Proteasome assembly chaperone 3, here from a lamprey, helps proteasomes assemble, and the task is to hold one face of it with a small helical protein. That face poses a mixed chemical problem: greasy side chains lie on its strands, with charged groups of both signs scattered around them. A binder has to cover the grease without stranding a charge or crowding the surface. Every structure and every binding outcome described here is computed, and none has been measured.

The target chain, numbered from its first residue, reads: SPVHSMASEDAVRSRQASAVVGGVHTDAFCCAFADRVLVLVTQRPRLGLLVSLAAVDGPPGSSESPAPQGSQGIPPTCDSRVLLGKDEPMSHVCAWNVAGHVSREAGGRPVLLALSLSGDVTPELVRALRAMVDTCRVW

The starting binder, 87 residues long, reads: NKEEKIMSEKIEELIEALVNLLEFIFKKFKKEFDEDVIKLIEVIKSSIKSDIEGIKKKSKDESVKKLALIASTIVDIVAEKLKKKNQ

Co-folded model of the target and the binder:
Amino acid sequence: SPVHSMASEDAVRSRQASAVVGGVHTDAFCCAFADRVLVLVTQRPRLGLLVSLAAVDGPPGSSESPAPQGSQGIPPTCDSRVLLGKDEPMSHVCAWNVAGHVSREAGGRPVLLALSLSGDVTPELVRALRAMVDTCRVW
Amino acid sequence: NKEEKIMSEKIEELIEALVNLLEFIFKKFKKEFDEDVIKLIEVIKSSIKSDIEGIKKKSKDESVKKLALIASTIVDIVAEKLKKKNQ
């Protein structure tokens, strides 16, 4: 496959998808801006949690890789803040995981994530949400 | 000339992304279009306008600058309509 498929890979600014995740109809929308990547993942007709994740100033790991640190399980050097919604520990962990994944894939770009889930957070749900967000890749 | 064409295409892509995003937001949140959704729209508006302004500042072509002004105006109008509808 060609590098980033085409010379105008920035031409696609947004993508969206729908699927059943954890038995619940789920919608995802991703949009790239110059200053951040916006990701919306919704299972309910309300906003839920809005989280801003930004990289902390410092040298990137090995500097050639968008997968910083290279160590399994070590989160990237970043700052996560809840802008809106309840800061419930499990919801924040899910949001941090999904937003961190997107940020790493996007070369460390900041991410604004809107996450609206209908049920409990499980590792299986987090993996499924990441997979769904990957189908909406705009980075 | 190629640089200016690329800048025009980026502005058009931003408008398309705005349209797609607003359709998504309206479809998903129309039943509970509350203050939190309005705040999200304001953050999005700010990001889009920042991108447009960056392109405008880099461009030396009056056609690109005019397109950027039109796009920024459209973003303002749409955001205001959504906030007003939810009043």
């Amino acid at each position: 496959s060609p590098v980033h498929s085409m010379a105008s890979e920035d031409a696609v600014r947004s993508r969206q998808a729908s699927a059943v995740v954890g038995g619940v109809h789920t919608d995802a929308f991703c949009c790239a801006f110059a200053d951040r990547v916006l990701v919306l993942v919704t299972q309910r007709p309300r906003l839920g949690l809005l989280v801003s994740l930004a990289a902390v100033d410092g040298p990137p790991g090995s500097s050639e890789s968008p997968a910083p640190q290279g160590s399994q399980g070590i989160p990237p050097t970043c700052d996560s803040r809840v802008l809106l919604g309840k800061d419930e520990p499990m919801s924040h962990v899910c949001a941090w995981n999904v937003a961190g994944h997107v940020s790493r894939e996007a070369g460390g770009r900041p991410v604004l994530l809107a996450l609206s889930l209908s049920g409990d957070v499980t590792p299986e749900l987090v993996r499924a949400l990441r997979a769904m967000v990957d189908t909406c890749r705009v980075w | 000339n190629k640089e200016e064409k690329i800048m025009s295409e980026k502005i058009e892509e931003l408008i398309e992304a705005l349209v797609n995003l607003l359709e998504f937001i309206f479809k998903k949140f129309k039943k509970e279009f509350d203050e939190d959704v309005i705040k999200l729209i304001e953050v999005i508006k700010s990001s889009i306008k920042s991108d447009i302004e960056g392109i405008k500042k880099k461009s030396k072509d009056e056609s690109v600058k005019k397109l950027a002004l039109i796009a920024s105006t459209i973003v303002d109008i749409v955001a205001e309509k959504l906030k007003k509808k939810n009043q």

On the target, Phe29, Phe33, Leu38 and Leu40 form much of the greasy strand surface. Arg13, Asp27, Asp35 and Arg46 supply charge nearby, and Leu47, Leu50, Leu84 and Leu112 extend the nonpolar area. The binder lays its first two helices across this face. Each trial below edits the running best, which at first is the starting binder.

The first trial places tyrosine in place of Glu13, lysine in place of Phe24, asparagine in place of Lys39 and valine in place of Leu40. For this variant, predicted target affinity versus the running best is much lower. In the running best, the binder's Phe24 lies on helix 1 against the target's Asp27, Ala28, Phe29 and Leu40, while Glu13 forms a salt bridge with the target's Arg13. The variant has no reliably modelled position, so its new contacts are unknown. A plausible contributor is the charge that lysine brings to a largely nonpolar patch, though four edits share the result.

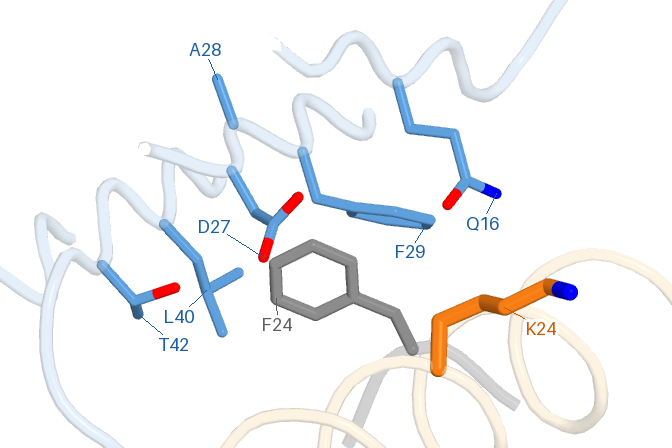
Lysine in place of the binder's Phe24, laid onto the earlier design's pose, near target residues Asp27, Ala28, Phe29 and Leu40; the old side chain is gray, the new one orange and the target's residues blue. Each close-up shows one of several predicted models, with close polar atoms joined by dashes; some don't hold up in repeat predictions, and the text doesn't count them.

The second trial combines glutamate in place of Lys10, aspartate in place of Glu13, phenylalanine in place of Asp36 and asparagine in place of Asp51. If you make these edits in this binder, predicted binding to the target goes down. Before the change, the binder's Lys10 sits near the like-charged Arg13 of the target, and Asp36, at the start of helix 2, only grazes the target's Leu47 and Leu84. Asp51, farther along that helix, hydrogen-bonds to the backbone of the target's Ala34 but lies close to the negative Asp35. With no dependable pose for the variant, the old contacts alone cannot say which edit does the harm.

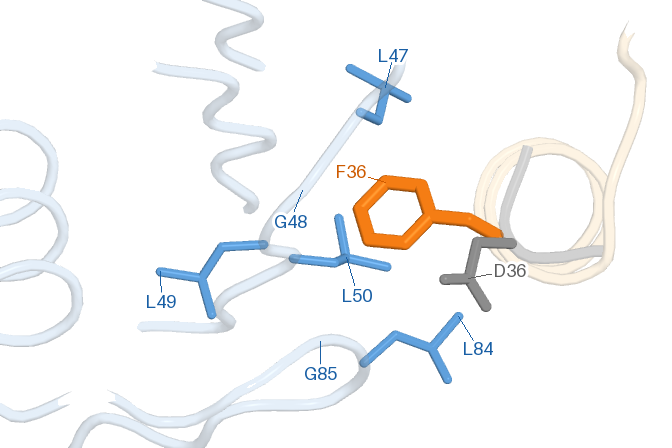
Phenylalanine in place of the binder's Asp36, near target residues Leu47, Leu50 and Leu84.

The third trial puts tryptophan in place of Ala17 and phenylalanine in place of Ile48. If these edits go ahead, the running best is expected to be the better binder of the target by a large margin. The binder's Ala17 is a small residue on helix 1 that comes just within reach of the target's Arg13, Ser14, Phe29 and Cys31. Ile48, on helix 2, rests against the target's Phe33. The variant's pose is too uncertain to read, but the sheer bulk of tryptophan probably has little room where alanine was. The change at position 48 may also contribute.

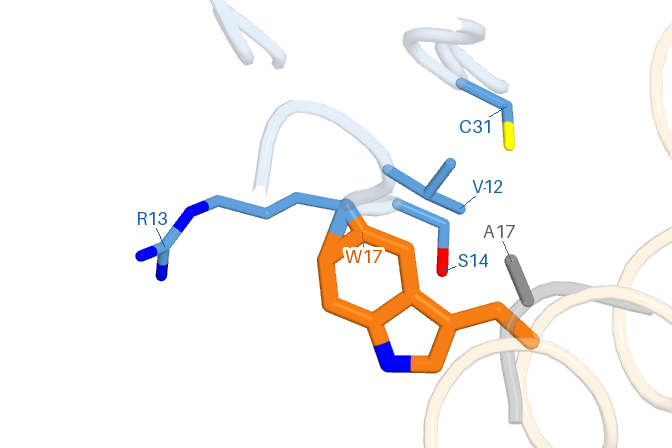
Tryptophan in place of the binder's Ala17, near target residues Val12, Arg13, Ser14 and Cys31.

The fourth trial brings arginine in place of Lys10, methionine in place of Phe24, methionine in place of Lys39 and isoleucine in place of Asp51. Against the target, this variant is predicted to perform far worse than the running best. Phe24 again gives up its aromatic ring, and Lys39 gives up its place against the target's Leu84. Asp51 had been hydrogen-bonding to the backbone of the target's Ala34, and isoleucine's side chain cannot form such a bond, which may be part of the cost. The model settles on no clear arrangement, so the shares stay unknown.

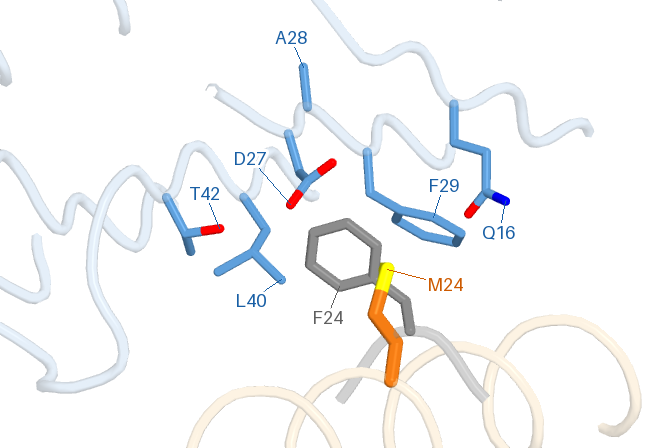
Methionine in place of the binder's Phe24, near target residues Asp27, Ala28, Phe29, Leu40 and Thr42.

The fifth trial makes a single edit, leucine in place of Val43. In our computational screen, it is predicted to strengthen binding by a large margin, and it becomes the running best. Position 43 lies on helix 2, where valine touches the target's Leu112, and leucine keeps that contact. Elsewhere, the binder's Phe24 gains the target's Gln16, Ile44 gains Phe33, and Ser47 gains a hydrogen bond to Asp35. Leucine is slightly larger and just as nonpolar, so it probably fills this greasy spot better. Because the edit stands alone, the gain belongs to it.

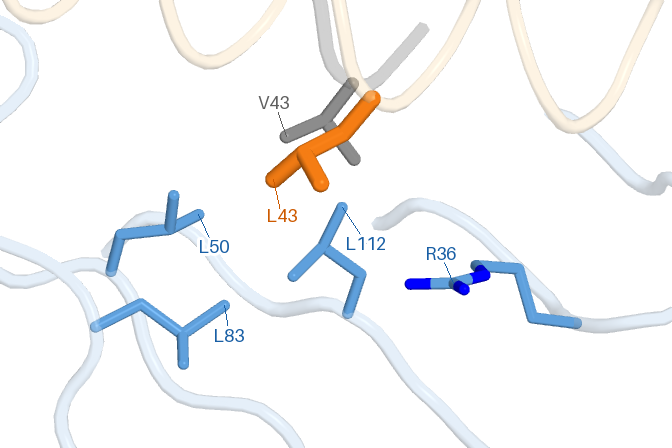
Leucine in place of the binder's Val43, near target residues Arg36, Leu50, Leu83 and Leu112.

The sixth trial joins methionine in place of Glu13, valine in place of Leu21, alanine in place of Ser50 and threonine in place of Asp51. For this variant, predicted affinity versus the running best is higher, and all four edits are carried forward. Met13 loses the salt bridge with the target's Arg13 but rests against that residue and Ala11. Val21 keeps the target's Phe29 and gives up Leu38, while Ala50 now touches Asp35. Thr51 still hydrogen-bonds to the backbone of Ala34, and without a negative charge beside Asp35, which may help. Away from the edits, the binder's Lys10 forms a salt bridge with the target's Asp10. No one edit can claim the gain.

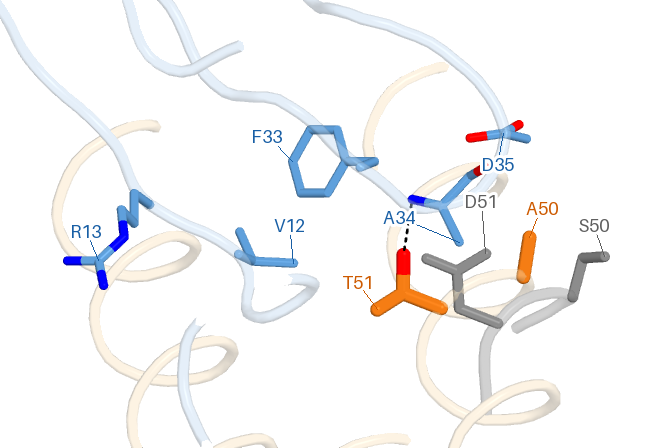
Threonine in place of the binder's Asp51 and alanine in place of Ser50, near target residues Phe33, Ala34 and Asp35.

The seventh trial sets asparagine in place of Lys10, leucine in place of Phe24, proline in place of Glu32 and arginine in place of Ser47. If you make these edits, predicted binding to the target goes down sharply. Asn10 replaces the salt bridge to the target's Asp10 with a hydrogen bond to that residue's backbone. Leu24 keeps Asp27 and Leu40 but loses Ala28, Phe29 and Thr42. Pro32 loses contact with Arg46, including a salt bridge that an uncharged side chain cannot replace. Arg47 gains a salt bridge with Asp35, yet sits near the like-charged Arg36 and leaves Phe33. Several losses coincide, so none can be singled out.

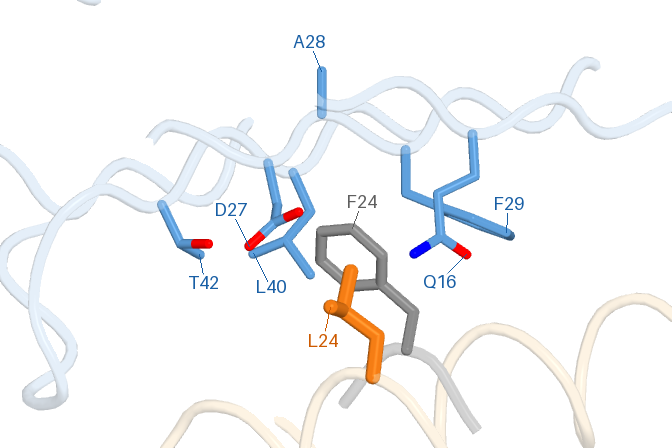
Leucine in place of the binder's Phe24, near target residues Asp27, Ala28, Phe29, Leu40 and Thr42.

The eighth trial introduces arginine in place of Leu14, leucine in place of Ala17, histidine in place of Lys28 and asparagine in place of Thr51. If these edits go ahead, the running best is predicted to be much the better binder of the target. Leu14 sits on helix 1 against the target's Val12 and Phe33, and Lys28, near that helix's end, pairs with Asp27 and touches Thr42. The variant's interface cannot be modelled with confidence. Placing arginine's charge against nonpolar neighbors is one likely problem among four changes.

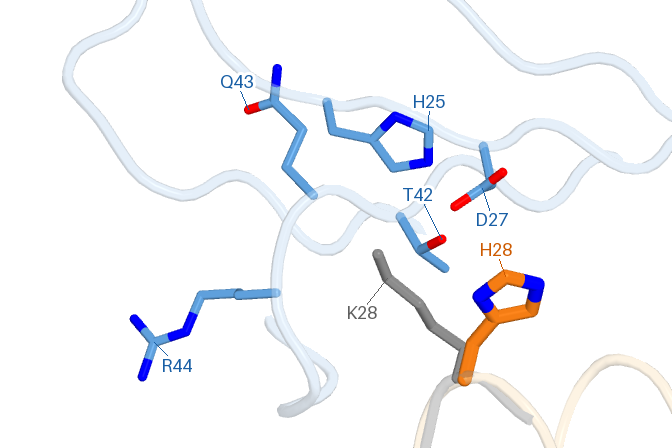
Histidine in place of the binder's Lys28, near target residues His25, Asp27, Thr42 and Arg44.

The ninth trial tests one edit, tyrosine in place of Phe24. Against the target, this variant is predicted to perform far worse than the running best. Tyrosine stays against the target's Phe29 and Leu40 and gains Gln16, but loses Asp27, Ala28 and Thr42. The binder's Val21 picks up Cys31 and Leu38, while Lys10 loses its salt bridge with the target's Asp10. The ring remains, so the added polar hydroxyl, or the room it needs, is the probable culprit. Here the loss can be laid to this position alone.

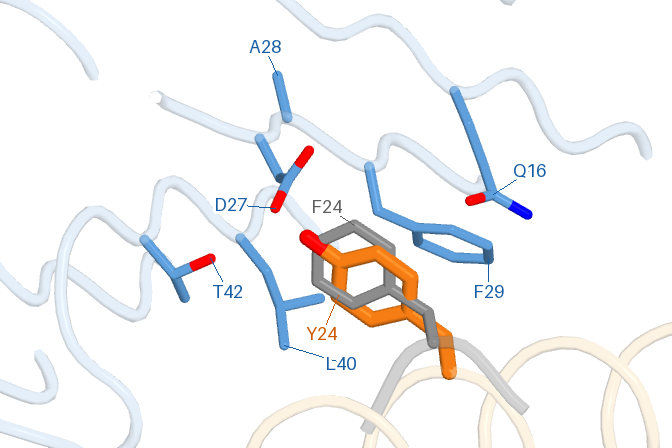
Tyrosine in place of the binder's Phe24, near target residues Gln16, Asp27, Ala28, Phe29 and Leu40.

The tenth trial places leucine in place of Lys2. In our computational screen, this edit is predicted to leave binding about unchanged, and the running best stays. Position 2 is at the beginning of helix 1 and has no lasting contact with the target, before or after. Swapping charge for grease there probably matters little because the side chain has no steady partner.

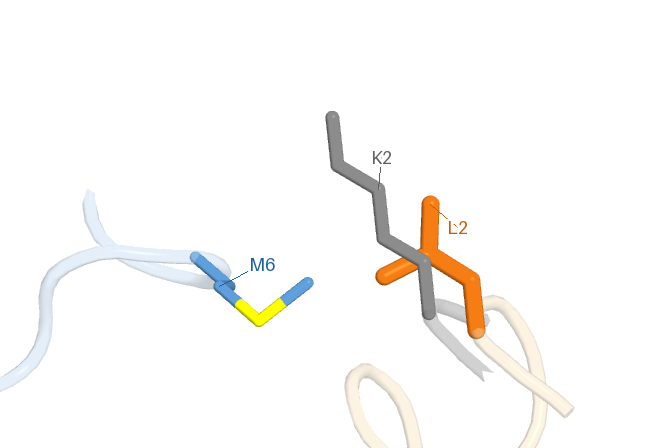
Leucine in place of the binder's Lys2, with the target's Met6 the only target residue drawn.

The eleventh trial puts asparagine in place of Glu23. For this variant, predicted target affinity versus the running best is about the same, so the edit is not carried forward. Glu23 is on helix 1, next in sequence to the critical Phe24, yet neither it nor asparagine holds a steady contact with the target. Removing a charge here likely costs little for that reason.

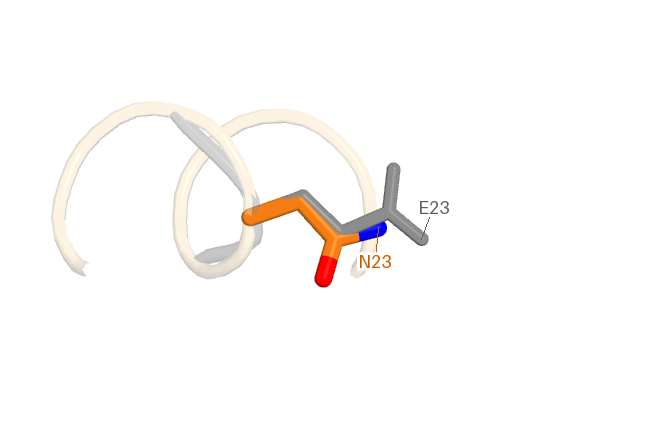
Asparagine in place of the binder's Glu23, with no target residue close enough to be drawn.

The twelfth trial combines methionine in place of Ile6, tyrosine in place of Lys28, aspartate in place of Phe29 and glutamine in place of Glu32. If you make these edits, predicted binding to the target goes down by a large margin. The binder's Phe29 is near the end of helix 1, against the target's Thr42, Pro45, Arg46, Leu47 and Ser116. Close by, Lys28 and Glu32 hold salt bridges with Asp27 and Arg46. Neither tyrosine nor glutamine carries the charge to keep those pairs, a likely part of the loss. No trustworthy pose shows what replaces them.

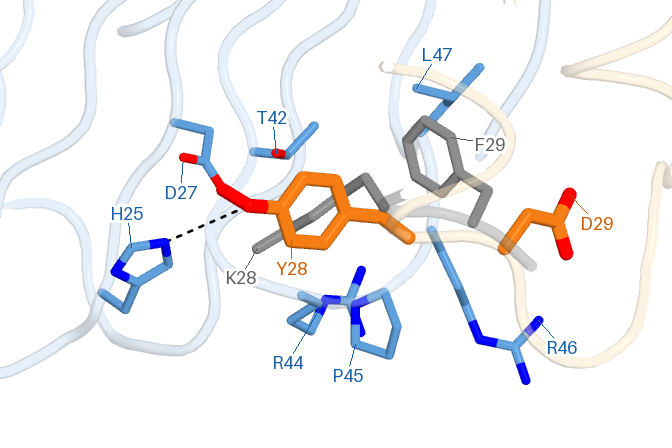
Tyrosine in place of the binder's Lys28 and aspartate in place of Phe29, near target residues Asp27, Thr42, Pro45, Arg46 and Leu47.

The thirteenth trial sets valine in place of Glu9 and asparagine in place of Phe29. If these edits go ahead, the running best is expected to be the better binder of the target by far. Glu9 only skims the target's Ala7, and valine has no steady contact. Asn29 retains just a faint touch on Arg46 and Leu47, losing Thr42, Pro45 and Ser116. The binder's Leu40 and Leu43 also lose the target's Ala114 and Leu50. Asparagine is smaller and more polar than phenylalanine, so it probably covers this patch poorly, though valine at position 9 came along too.

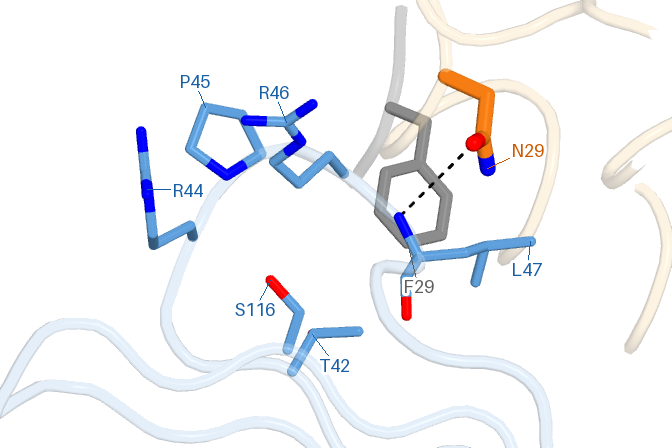
Asparagine in place of the binder's Phe29, near target residues Thr42, Pro45, Arg46, Leu47 and Ser116.

The fourteenth trial brings isoleucine in place of Leu14, phenylalanine in place of Leu40, valine in place of Leu43 and leucine in place of Lys58. Against the target, this variant is predicted to perform far worse than the running best. On helix 2, the binder's Leu40 touches the target's Leu40, Leu47 and Ala114. Leu43 meets Leu50 and Leu112, while its backbone hydrogen-bonds to Arg36. Lys58, farther along, forms a salt bridge with Asp10 that leucine cannot make, a possible source of loss. Valine at 43 also undoes an earlier gain, but the pose is unclear and the effects cannot be separated.

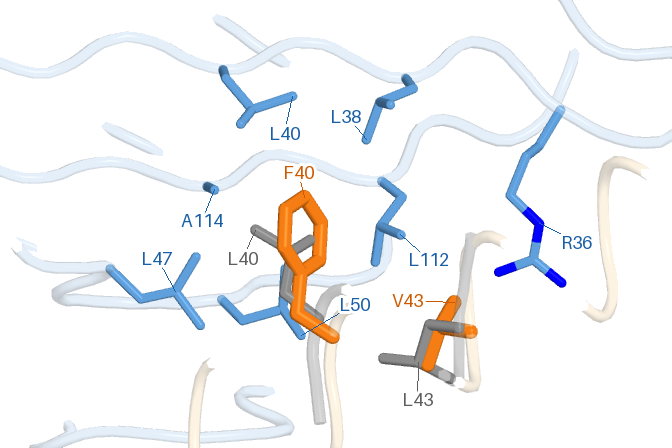
Phenylalanine in place of the binder's Leu40 and valine in place of Leu43, near target residues Leu40, Leu47, Leu50, Leu112 and Ala114.

The fifteenth trial pairs aspartate in place of Gly54 with tyrosine in place of Ile55. In our computational screen, the pair is predicted to strengthen binding, and both edits enter the running best. Neither original residue, late in the interface part of helix 2, has a steady target contact. The new ones make only light approaches, Asp54 to Ala34 and Tyr55 to Val12. Elsewhere, the binder's Glu32 gains the target's Pro45, and Asp34 gains a hydrogen bond to the backbone of Leu47, while Phe29 loses Ser116 and Leu40 loses Leu47. These modest shifts do not fully explain the gain.

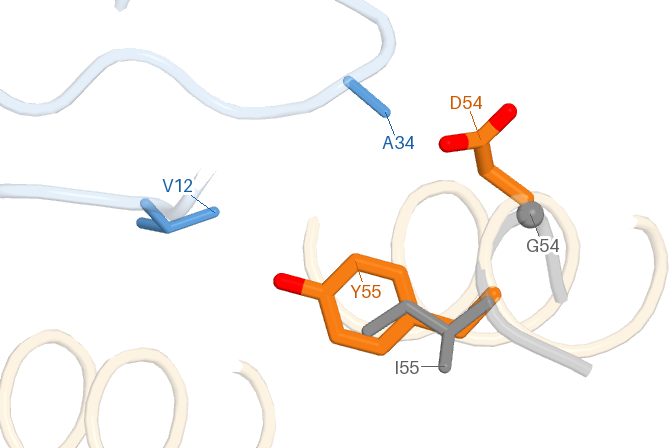
Aspartate in place of the binder's Gly54 and tyrosine in place of Ile55, near target residues Val12 and Ala34.

The sixteenth trial introduces valine in place of Ala17, threonine in place of Val21, lysine in place of Phe24 and arginine in place of Phe33. For this variant, predicted affinity versus the running best is far lower. Val17 gains the target's Val12, and Thr21 keeps Phe29. Lys24, however, exchanges all of Phe24's contacts with Asp27, Ala28, Phe29 and Leu40 for one hydrogen bond to Gln16. Losing that nonpolar cover is probably costly, although the other edits may add to it.

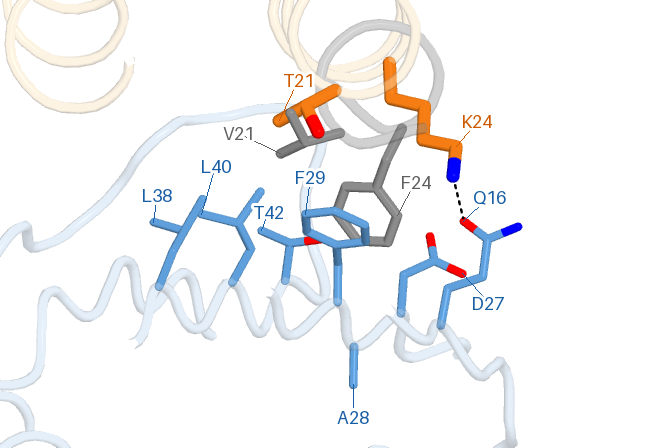
Lysine in place of the binder's Phe24 and threonine in place of Val21, near target residues Gln16, Ala28, Phe29 and Leu40.

The seventeenth trial places lysine in place of Ile25 and tryptophan in place of Leu40. If you make these edits, predicted binding to the target goes down by a wide margin. The binder's Ile25 and Leu40, on different helices, both touch the target's Leu40, and the binder's Leu40 also reaches Ala114. Lysine brings charge to this greasy meeting point and tryptophan brings bulk, and either could plausibly hurt. The variant's pose is too doubtful to decide between them.

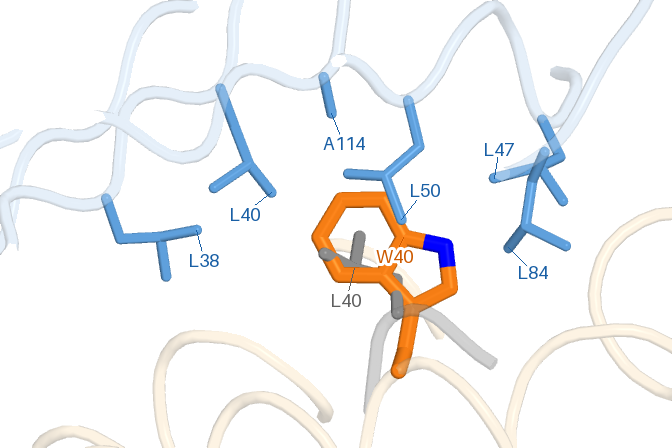
Tryptophan in place of the binder's Leu40, near target residues Leu38, Leu40, Leu47 and Ala114.

The eighteenth trial joins methionine in place of Lys28, lysine in place of Glu32, isoleucine in place of Leu43 and leucine in place of Ile48. If these edits go ahead, the running best is predicted to be the better binder of the target. Met28 still touches Asp27 and Thr42 but loses the salt bridge, along with Gln43 and Arg44. Lys32 now faces the like-charged Arg46, where glutamate had been its partner; that reversal likely hurts. Ile43 keeps Leu112 but loses Leu50 and the backbone hydrogen bond to Arg36, whereas Leu48 holds its place on Phe33. The blame remains shared.

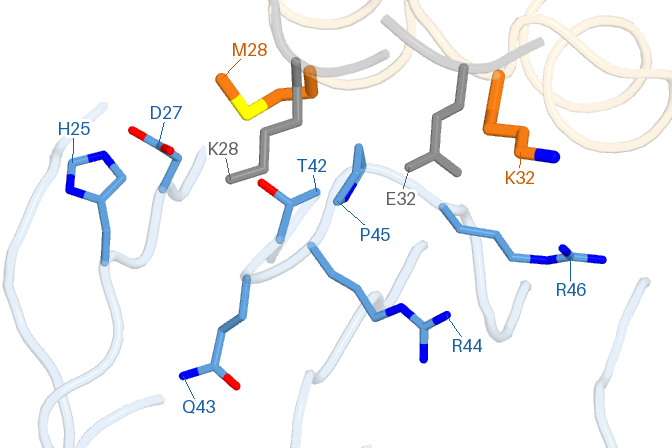
Methionine in place of the binder's Lys28 and lysine in place of Glu32, near target residues Asp27, Thr42, Arg44, Pro45 and Arg46.

The nineteenth trial puts isoleucine in place of Val64. Against the target, this variant is predicted to perform on par with the running best, which stays as it is. Position 64 is on helix 3, away from the target, and neither side chain has a steady contact there. The binder's Ile6 does lose its touch on the target's Met6, but with little apparent effect. A small change between two nonpolar residues outside the interface probably has little to act on.

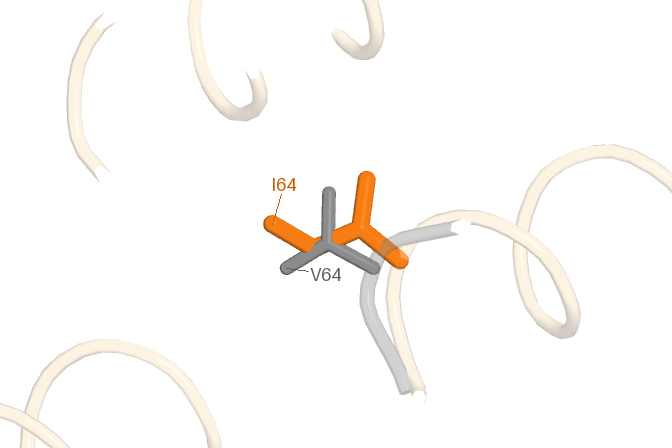
Isoleucine in place of the binder's Val64, with no target residue close enough to be drawn.

The overall best is therefore the design from the fifteenth trial, predicted to bind far better than the starting binder. It carries Met13, Val21, Leu43, Ala50, Thr51, Asp54 and Tyr55, and reads: NKEEKIMSEKIEMLIEALVNVLEFIFKKFKKEFDEDVIKLIELIKSSIKATIEDYKKKSKDESVKKLALIASTIVDIVAEKLKKKNQ

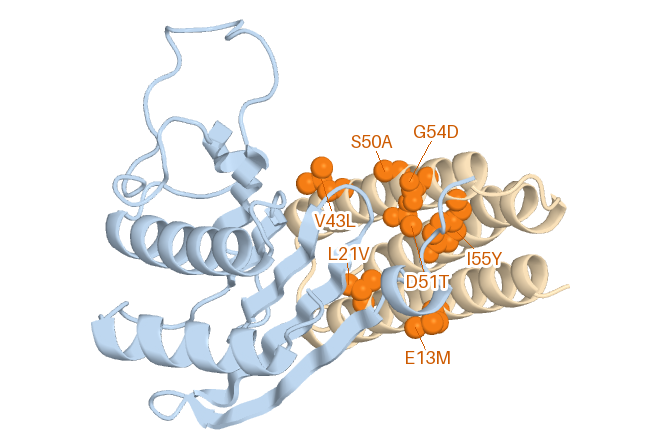
The whole final complex, with the target pale blue, the binder pale orange and the side chains that differ from the start shown as orange spheres.

What the predictions favor for this target is a greasy core with charges matched around it. The clearest demand is phenylalanine at binder position 24, against the target's Ala28, Phe29 and Leu40: tyrosine alone is predicted to cost a great deal, and lysine, methionine and leucine all appear in losing groups. Leucine at position 43 is the other well-isolated preference, with valine weaker by itself and isoleucine found only in a losing group.

The remaining lessons are less certain, because edits came together. Phe29 seems to suit the patch around the target's Pro45 and Leu47, and Leu40 the area by Leu40 and Ala114; polar replacements at the first and larger or smaller ones at the second all fall in losing sets. Position 17 appears to want a residue as small as alanine. Lys28 and Glu32 are best kept as partners for the target's Asp27 and Arg46, since every group that removes either charge loses. Near Asp35, threonine at position 51 keeps a useful hydrogen bond without adding a negative charge, and at position 13 methionine can stand in for a salt bridge, though both arrived in a group.

The things to avoid, then, are charge buried against the greasy strands, bulk where the fit is close, and like charges set face to face. Positions with no steady contact, such as 2, 23 and 64, tolerate the single edits tried but offer no predicted gain. Asp54 and Tyr55 are a reminder that a helpful pair can work through effects the contacts only partly reveal.